# Design review: a nanobody against Anopheles odorant-binding protein 2

Target, odorant-binding protein 2 from Anopheles: MEQFRSECLRETGTTDDQIEQFNSPQSVQASHELRCYMYCMFRLHNVTRPNGELDLIDVYHAIPKQFNSIAMKVLAKCNKSTEPISDACERAYSHHRCWKETEPEHYHLF

Starting nanobody, numbered sequentially along the chain: EVQLQASGGGLVQAGGSLRLSCAASGRISYNWQIAWFRQAPGKEREFVTAILGSGVPLSYTDSVKGRFTISRDNAKNTVYLEMNSLKPEDTAVYYCATVQLFLGFLGYEASEFAYWGQGTQVTVSS

Structure prediction before any mutation:
């Protein structure tokens, strides 16, 4: 887990300050580097398809069952991408932004 | 796989202070959440506050805001709850609990924590 974080910070050039800024209440802005950090973390946790899309079934099974009600709420609300996003980093960000907007008090980027 | 030991409870007069400790066995890394809960007689367990394995403090329940402080000593794998300006309504059994998180969510309900320590009694006399 810590190895994945360190690798994704290095791979993308994302800083701890950028993550902390995104965790500020009501913040939804993310640099391209941070968006790619979000994708890198999904990739290393094995919840992406080979084409870079987020596999929502894998995400659901990876979320501890103690969080089932929050997970069902955010995955149901945030799985409705009406437009394909071709960039994997932007796609990962769109999921994170939607999760944060749906559950702002429970959301935390690691 | 993770064992928790809560300690530091006792009897104290109103306005007094106590420091509770939660020592963990096993690995607690940045994606774990460690929380204090308390249970007064005849009531459900109540979230008090939490800290991430990284050392970042999280929210406090309103009734303890400004009086309680959570912190972590990474070298000792121990979480502390510094309780100041104690009131009789703080009387409860205090529990520490932890859960390994997955990307993007924090716990606040007792059912959202996987590992629990034995409680430590805090009694605040008027």
């Amino acid at each position: 887990m810590e190895q994945f974080r360190s690798e994704c910070l290095r791979e993308t050039g994302t800083t701890d300050d950028q993550i902390e800024q995104f965790n500020s209440p009501q913040s939804v802005q993310a640099s391209h580097e941070l968006r790619c950090y979000m994708y890198c973390m999904f990739r290393l946790h094995n919840v992406t398809r080979p084409n870079g899309e987020l596999d929502l079934i894998d995400v659901y099974h990876a979320i501890p069952k103690q969080f089932n009600s929050i997970a069902m709420k955010v995955l149901a609300k945030c799985n409705k991408s009406t437009e394909p996003i071709s960039d994997a980093c932007e796609r990962a960000y769109s999921h994170h932004r939607c999760w944060k907007e749906t559950e702002p008090e429970h959301y935390h980027l690691f | 796989e993770v064992q928790l030991q809560a300690s530091g409870g006792g009897l104290v007069q109103a306005g007094g202070s106590l420091r509770l400790s939660c020592a963990a066995s096993g690995r607690i890394s940045y994606n774990w959440q460690i929380a204090w809960f308390r249970q007064a007689p005849g009531k459900e367990r109540e979230f008090v506050t939490a800290i991430l394995g990284s050392g970042v403090p999280l929210s406090y329940t309103d009734s303890v805001k400004g009086r309680f402080t959570i912190s972590r000593d990474n070298a000792k794998n121990t979480v502390y709850l510094e309780m100041n300006s104690l009131k009789p309504e703080d009387t409860a059994v205090y529990y520490c609990a932890t859960v390994q998180l997955f990307l993007g969510f924090l716990g606040y309900e007792a059912s959202e924590f996987a590992y629990w320590g034995q409680g430590t009694q805090v009694t605040v006399s008027s």

All structures and changes in binding described here were computed, not measured.

## 1. F102H

Phe102, in the binder's CDR3 loop, lay against target His45, Ala62 and Ile63. The F102H variant was predicted to lose affinity, so the starting design stood. His102 left those residues for target Met1 and Pro64, and binder Ser29 lost contact with target Glu2. The smaller, more polar ring probably suited this largely nonpolar patch less well.

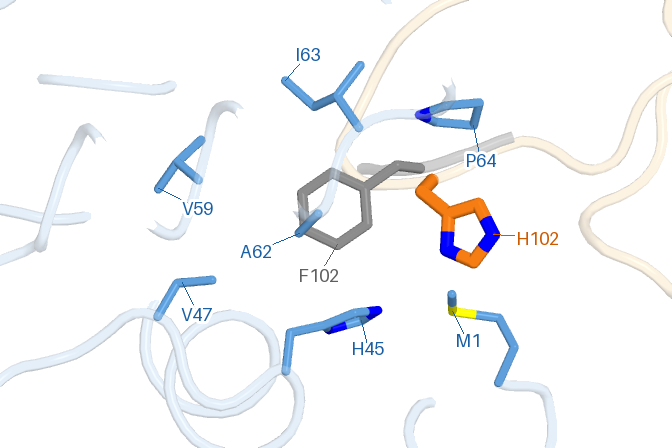
F102H, with the old side chain gray, the new one orange and target residues, including His45, Ala62 and Ile63, blue. Only one of the repeated predictions is pictured each time, with dashes for its possible hydrogen bonds; the description keeps to bonds found in a majority of the models.

## 2. S111M

Binder Ser111, in CDR3, only grazed target Gln66. Predicted binding after S111M was far worse than that of the starting design, and the substitution was dropped. The variant could not be placed reliably on the target, and serine's marginal contact did not explain so large a loss.

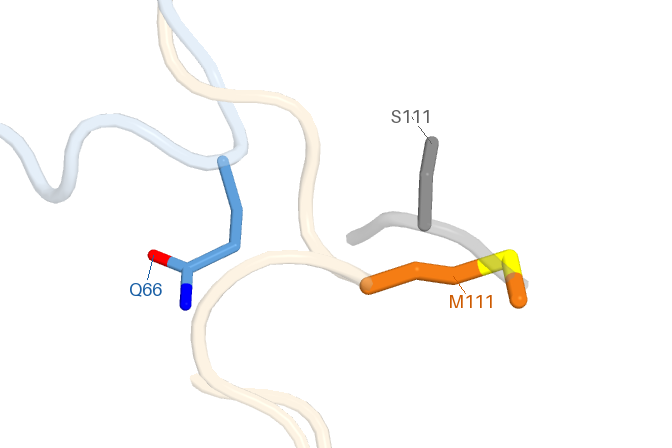
S111M laid onto the earlier design's pose, beside target Gln66.

## 3. A114G

Binder Ala114, late in CDR3, also sat just within reach of target Gln66. Modelled with the target, the A114G variant seemed about as good a binder as the starting design and was not adopted. Gly114 kept the faint contact, and binder Phe105 gained one with target Ile63. The methyl group apparently contributed little.

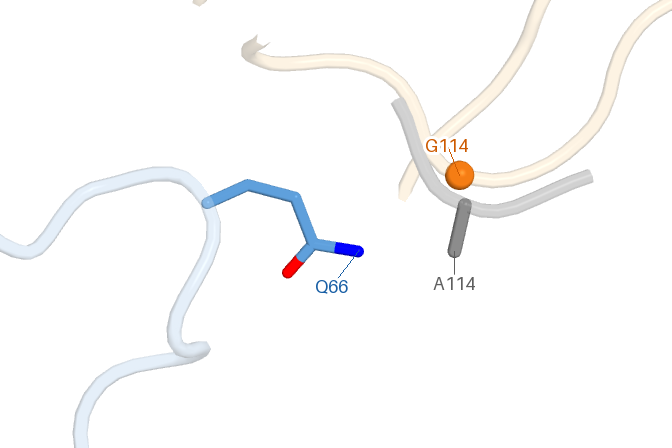
A114G beside target Gln66.

## 4. L52M

Binder Leu52, in CDR2, rested on target His108 and Phe110. With L52M in place, the target was predicted to be engaged better than by the starting design, and this variant became the best design so far. Met52 touched the same residues. Its flexible, sulfur-containing side chain may have fitted their rings more closely than branched leucine did.

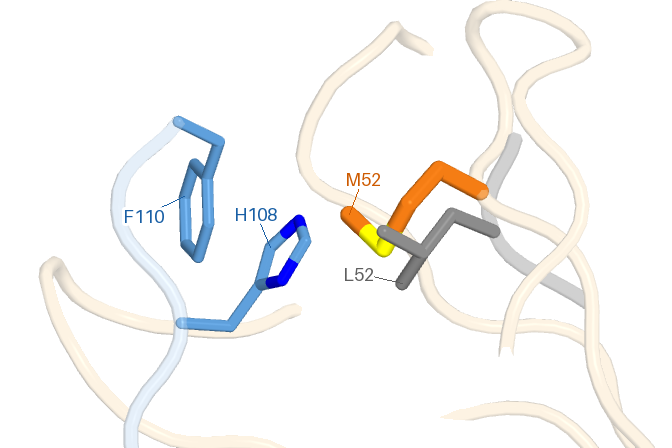
L52M with target His108 and Phe110.

## 5. Y30F, N31L and F105Y

In the binder's CDR1, Tyr30 contacted target Met1, Glu2, Arg5 and Phe110, and Asn31 met target Phe110. In CDR3, Phe105 sat among target Phe67, Ile70, Val74, Trp99 and His106. Together, Y30F, N31L and F105Y were computed to reduce affinity sharply and were discarded.

No dependable model of the complex emerged. Burying a hydroxyl in the mostly hydrophobic pocket around binder residue 105 could have been costly, but the CDR1 substitutions may equally have contributed.

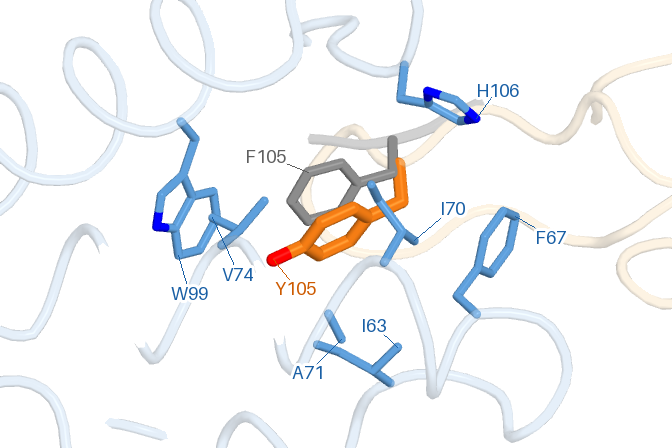
F105Y among target Phe67, Ile70, Val74 and Trp99.

## 6. F102Y

In the L52M design, binder Phe102 contacted target His45, Val47, Ala62 and Ile63. The binder bearing F102Y was predicted to hold the target less well than the best design so far and was set aside. Tyr102 lost target Val47 and reached Met1 and Pro64, while binder Leu103 lost target Met41. Accommodating the hydroxyl probably shifted the ring and disturbed the neighboring leucine.

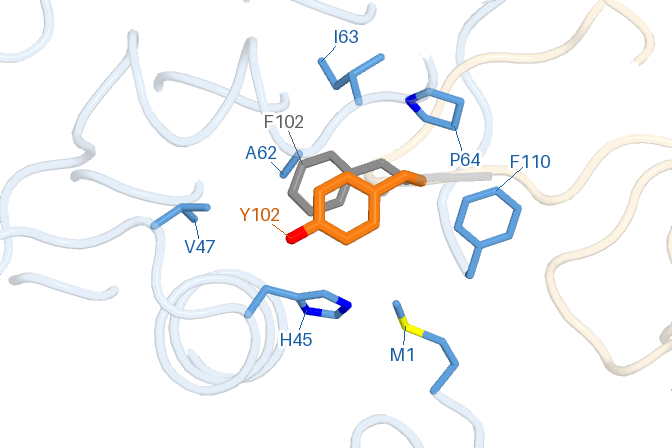
F102Y with target Met1, His45, Val47 and Pro64.

## 7. L101P, S111D and E112D

In the binder's CDR3, Leu101 lay against target Phe67 and Phe110, Ser111 skimmed target Gln66, and Glu112 leaned on target Phe67. The variant combining L101P, S111D and E112D lost much of its predicted affinity and was not kept.

Pro101 scarcely reached leucine's partners, Asp111 remained peripheral, and Asp112 touched target Gln66 and Phe67. Binder Tyr30 also lost target Met1 and Phe110. Proline may have removed hydrophobic cover and constrained the loop, although its effect was not isolated.

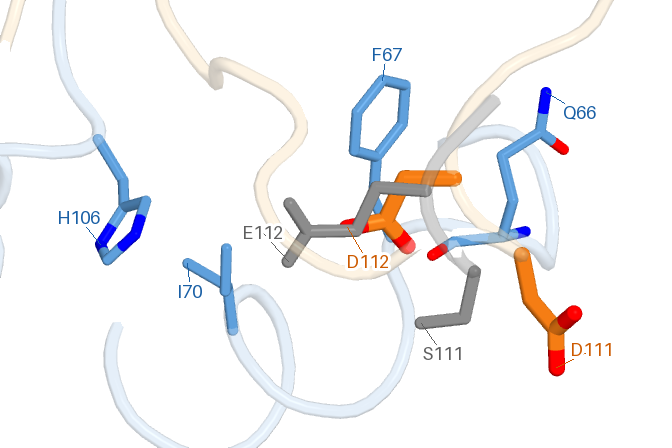
E112D and S111D near target Gln66 and Phe67.

## 8. Q100E, F102P and F113Y

Binder Gln100 brushed target Met1 and Pro64, binder Phe102 occupied the patch around target His45 and Ala62, and binder Phe113 grazed target Gln66. After Q100E, F102P and F113Y, all in CDR3, computed binding was far worse than that of the best design so far, which was retained.

Glu100 stayed marginal and Tyr113 had no stable contact. Pro102 touched target Ile63, Pro64 and Phe67, giving up His45, Val47 and Ala62. Losing that aromatic packing was one plausible cause, but any of the substitutions could have contributed.

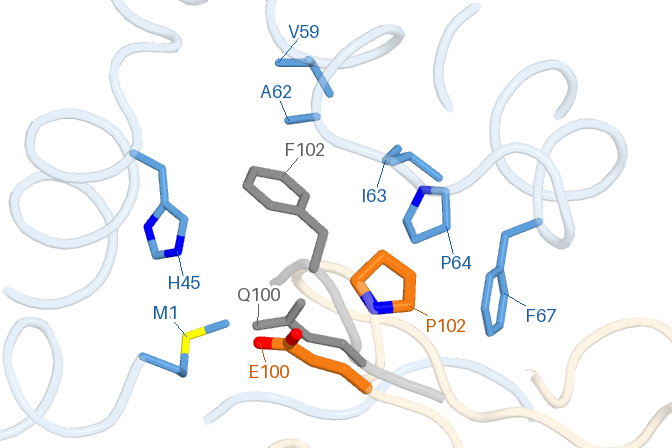
F102P and Q100E with target Met1, His45, Ile63 and Pro64.

## 9. Y30Q, Q100Y and F105P

Binder Tyr30 covered the target's N-terminus and Phe110, binder Gln100 lightly met target Met1 and Pro64, and binder Phe105 filled the pocket by target Trp99. In modelling, the variant with Y30Q, Q100Y and F105P seemed a much weaker binder and was dropped. Its position on the target was uncertain. Removing two well-packed aromatic rings may have been too costly, though the individual effects could not be separated.

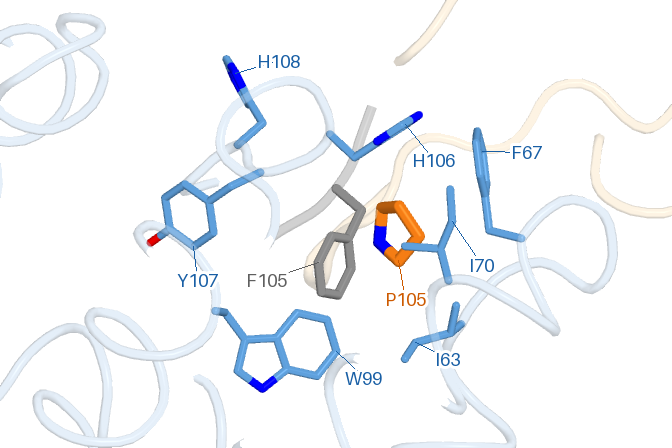
F105P with target Phe67, Ile70 and Trp99.

## 10. L58S

Binder Leu58, in CDR2, made glancing contact with target His108. With L58S in place, predicted engagement of the target was poorer than for the best design so far, so leucine stayed. Ser58 made no lasting contact, although binder Leu103 picked up target Phe110. Leucine's nonpolar bulk may have sheltered the interface edge or supported CDR2.

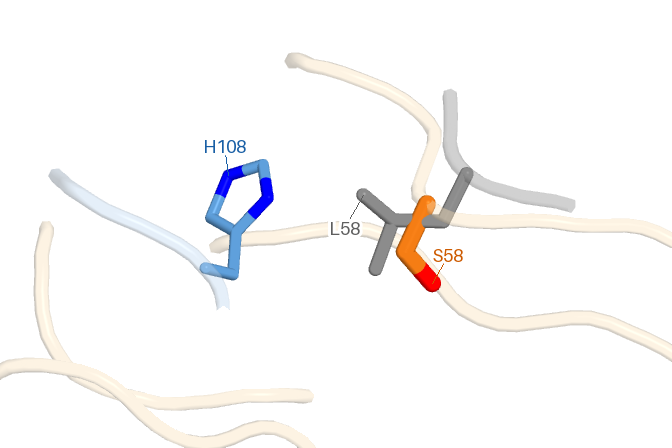
L58S near target His108.

## 11. F113Y

Binder Phe113 had only slight contact with target Gln66. Alone, F113Y was predicted to be a strongly affinity-reducing substitution and was rejected. Tyr113 still grazed target Gln66, but binder Phe105 lost target Trp99 and His106 and gained Ile63. Phe113 may therefore have helped shape CDR3. This substitution could also have accounted for much of the loss in variant 8.

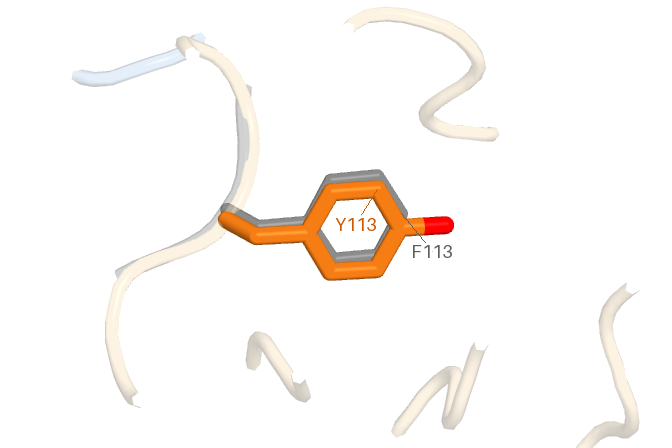
F113Y, with no target residue close enough to be drawn.

## 12. L58Q

L58Q put glutamine in place of the binder leucine that skirted target His108. This binder was expected to stick less well than the best design so far and was not retained. Gln58 preserved the faint contact, so contacts alone did not explain the loss. With serine and glutamine both disfavored, the position appeared to prefer a hydrophobic side chain.

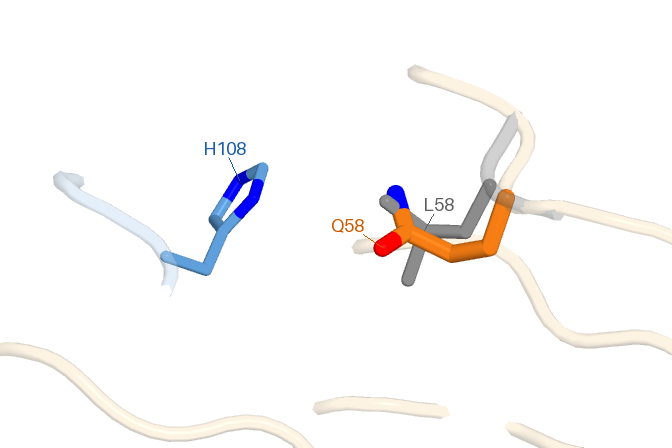
L58Q near target His108.

## 13. L106I

Binder Leu106, in CDR3, formed a backbone-to-backbone hydrogen bond with target His106 and lay against target His108. The L106I variant gained predicted affinity and became the best design so far, carrying L52M with it.

Ile106 kept the hydrogen bond and contacted target His106, Tyr107 and His108. Binder Leu58 settled against target His108, and binder Phe105 exchanged target His106 for Ile63. Isoleucine branches next to the backbone and favors extended conformations, which may have suited this backbone pairing while broadening the packing.

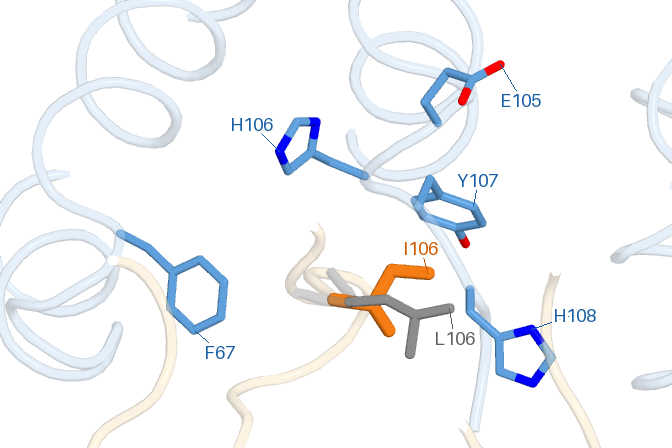
L106I alongside target His106, Tyr107 and His108.

## 14. V56K, F102S and I106L

Binder Val56, in CDR2, brushed target His108, binder Phe102 covered the patch around target Ala62, and binder Ile106 ran along target His106 to His108. Predicted binding after V56K, F102S and the reversion I106L was far worse than that of the best design so far, and none was kept.

The complex could not be modelled with confidence. The variant undid a favorable substitution, removed an interface ring and added a charge, any of which may have mattered.

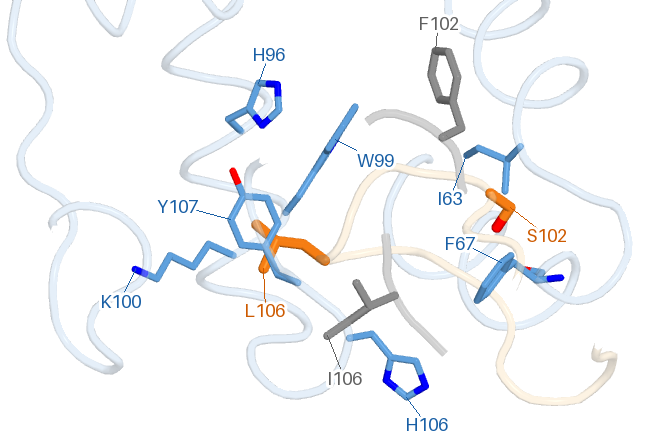
I106L and F102S laid onto the earlier design's pose, with target Ile63, Phe67, Trp99 and His106.

## 15. L103F

Binder Leu103, in CDR3, touched target Met41, Phe42 and His45. The modelled L103F variant seemed to bind about as well as the best design so far and did not replace it.

Phe103 left target Met41 but spread across Phe42, His45, Val47, Val59, Ala62, Ile63 and Trp99. Meanwhile, binder Phe102 traded target Val47 and Ala62 for Met1 and Pro64. The adjacent rings probably competed for the same surface, offsetting the benefit of the larger side chain.

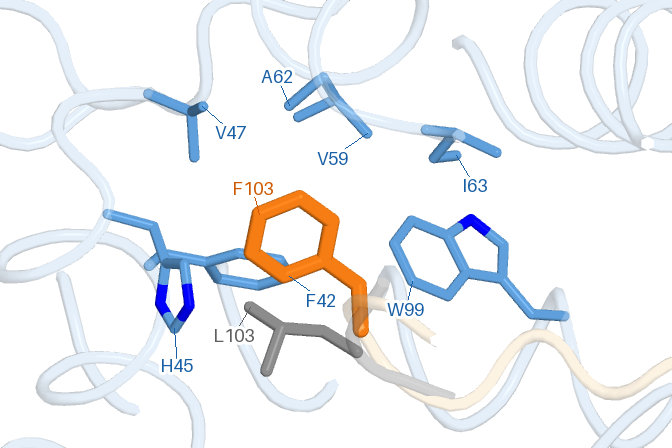
L103F among target Phe42, Val47, Val59 and Trp99.

## 16. F102Y

F102Y recurred, now in the design containing Ile106, where binder Phe102 still met target His45, Val47, Ala62 and Ile63. With tyrosine in place, the target was predicted to be engaged less well than by the best design so far, which stood. Tyr102 exchanged target Val47 and Ile63 for Met1 and Pro64, and binder Leu103 again lost target Met41. The repeat suggested that leucine could not compensate when the neighboring ring shifted.

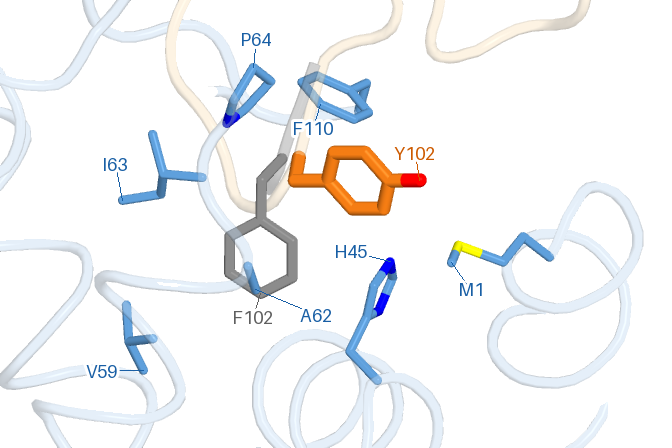
F102Y with target Met1, His45, Ala62 and Pro64.

## 17. L101I

Binder Leu101 bridged target Phe67 and Phe110. L101I was computed to reduce affinity greatly and was discarded. Ile101 kept both partners, but binder Met52 lost target Phe110, and binder Leu103 lost target Met41 and His45. Branching near the backbone, apparently helpful at binder position 106, may here have disturbed the surrounding packing.

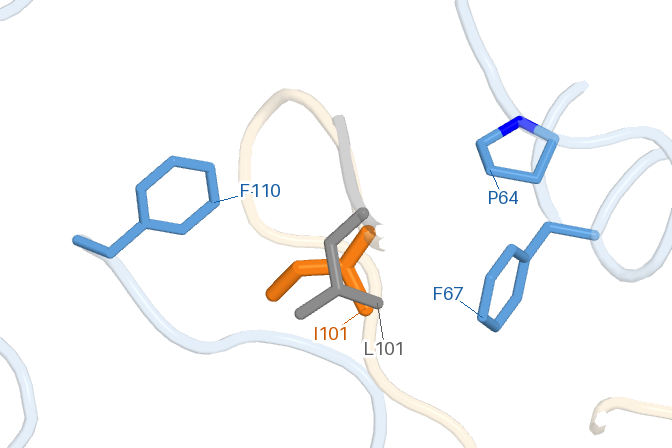
L101I with target Pro64, Phe67 and Phe110.

## 18. F113W

F113W enlarged the ring of binder Phe113, which hardly reached target Gln66. The binder bearing it was predicted to stick far less well than the best design so far, so phenylalanine remained. Trp113 was equally peripheral, and the contacts offered no explanation. Taken with F113Y, the result suggested a site within the binder with little tolerance for added bulk or polarity.

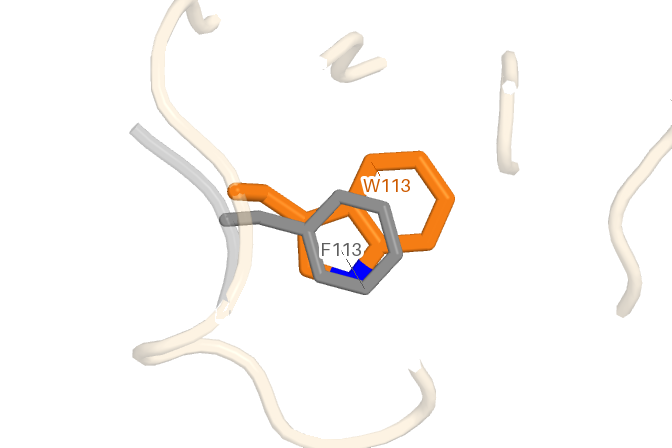
F113W, with no target residue near enough to be shown.

## 19. F102Y, L103F and G107L

Binder Phe102 and Leu103 together covered target Met41, Phe42, His45, Val47, Ala62 and Ile63, while binder Gly107 only skimmed target Phe67. The variant combining F102Y, L103F and G107L was predicted to gain affinity and became the best design so far.

Phe103 made the same broad contacts as in variant 15, Tyr102 lay against target Met1, Ile63, Pro64 and Phe67, and Leu107 rested on target Phe67. Binder Val99 and Glu112 lost contact with that ring, while Glu112 gained a backbone hydrogen bond to target Gln66.

Phe103 may have filled the surface that tyrosine vacated, making a previously unfavorable substitution acceptable. However, G107L was never tested alone, so the gain could not be assigned to any one substitution or pair.

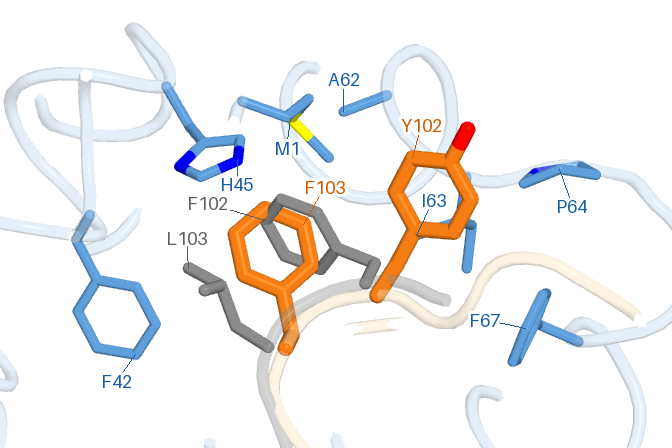
L103F and F102Y with target Met1, Phe42, His45, Ile63, Pro64 and Phe67.

## The resulting design and what the predictions favored

Variant 19 was the best design overall. It carried L52M, F102Y, L103F, L106I and G107L and was predicted to bind far better than the starting nanobody, with a confidently modelled interface.

Final sequence: EVQLQASGGGLVQAGGSLRLSCAASGRISYNWQIAWFRQAPGKEREFVTAIMGSGVPLSYTDSVKGRFTISRDNAKNTVYLEMNSLKPEDTAVYYCATVQLYFGFILYEASEFAYWGQGTQVTVSS

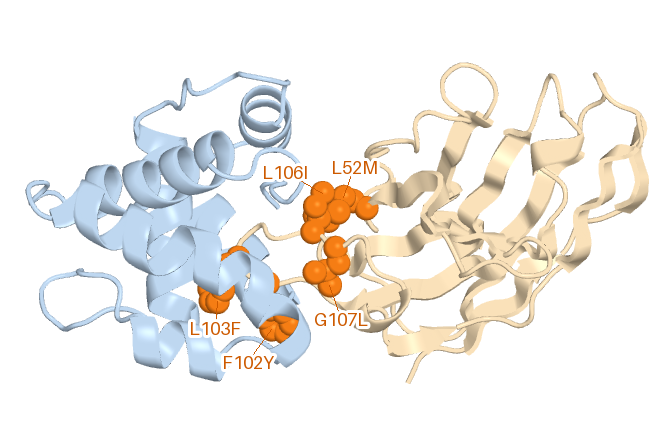
The whole final complex, with the target pale blue, the binder pale orange and side chains that differ from the start as orange spheres.

The predictions favored a hydrophobic, aromatic CDR3 as the core of the interface. Binder Phe103 covered the surface around target Phe42, Val47 and Val59, and binder Phe105 occupied the pocket of target Phe67, Ile70, Val74 and Trp99. Binder Leu101 and Leu107 added nonpolar contact with target Phe67. Binder position 102 favored a large aromatic ring: phenylalanine beside Leu103, with tyrosine succeeding only alongside Phe103 and Leu107.

Along the target's C-terminal loop, the favored arrangement combined backbone pairing with close packing. Binder Gly104, Ile106 and Tyr108 hydrogen-bonded to the backbone of target His108, His106 and Glu105, respectively. Isoleucine at binder position 106 and methionine at 52 were each preferred to leucine, while binder Tyr30 covered target Glu2, Arg5 and Phe110.

On the binder, the predictions argued against polar residues at 58, isoleucine at 101, histidine at 102, methionine at 111, and tyrosine or tryptophan at 113. Every variant with a new CDR3 proline also fared poorly, though each carried other substitutions. Sparse contact with the target did not make a position safe to change, and neighboring CDR3 substitutions were best judged together.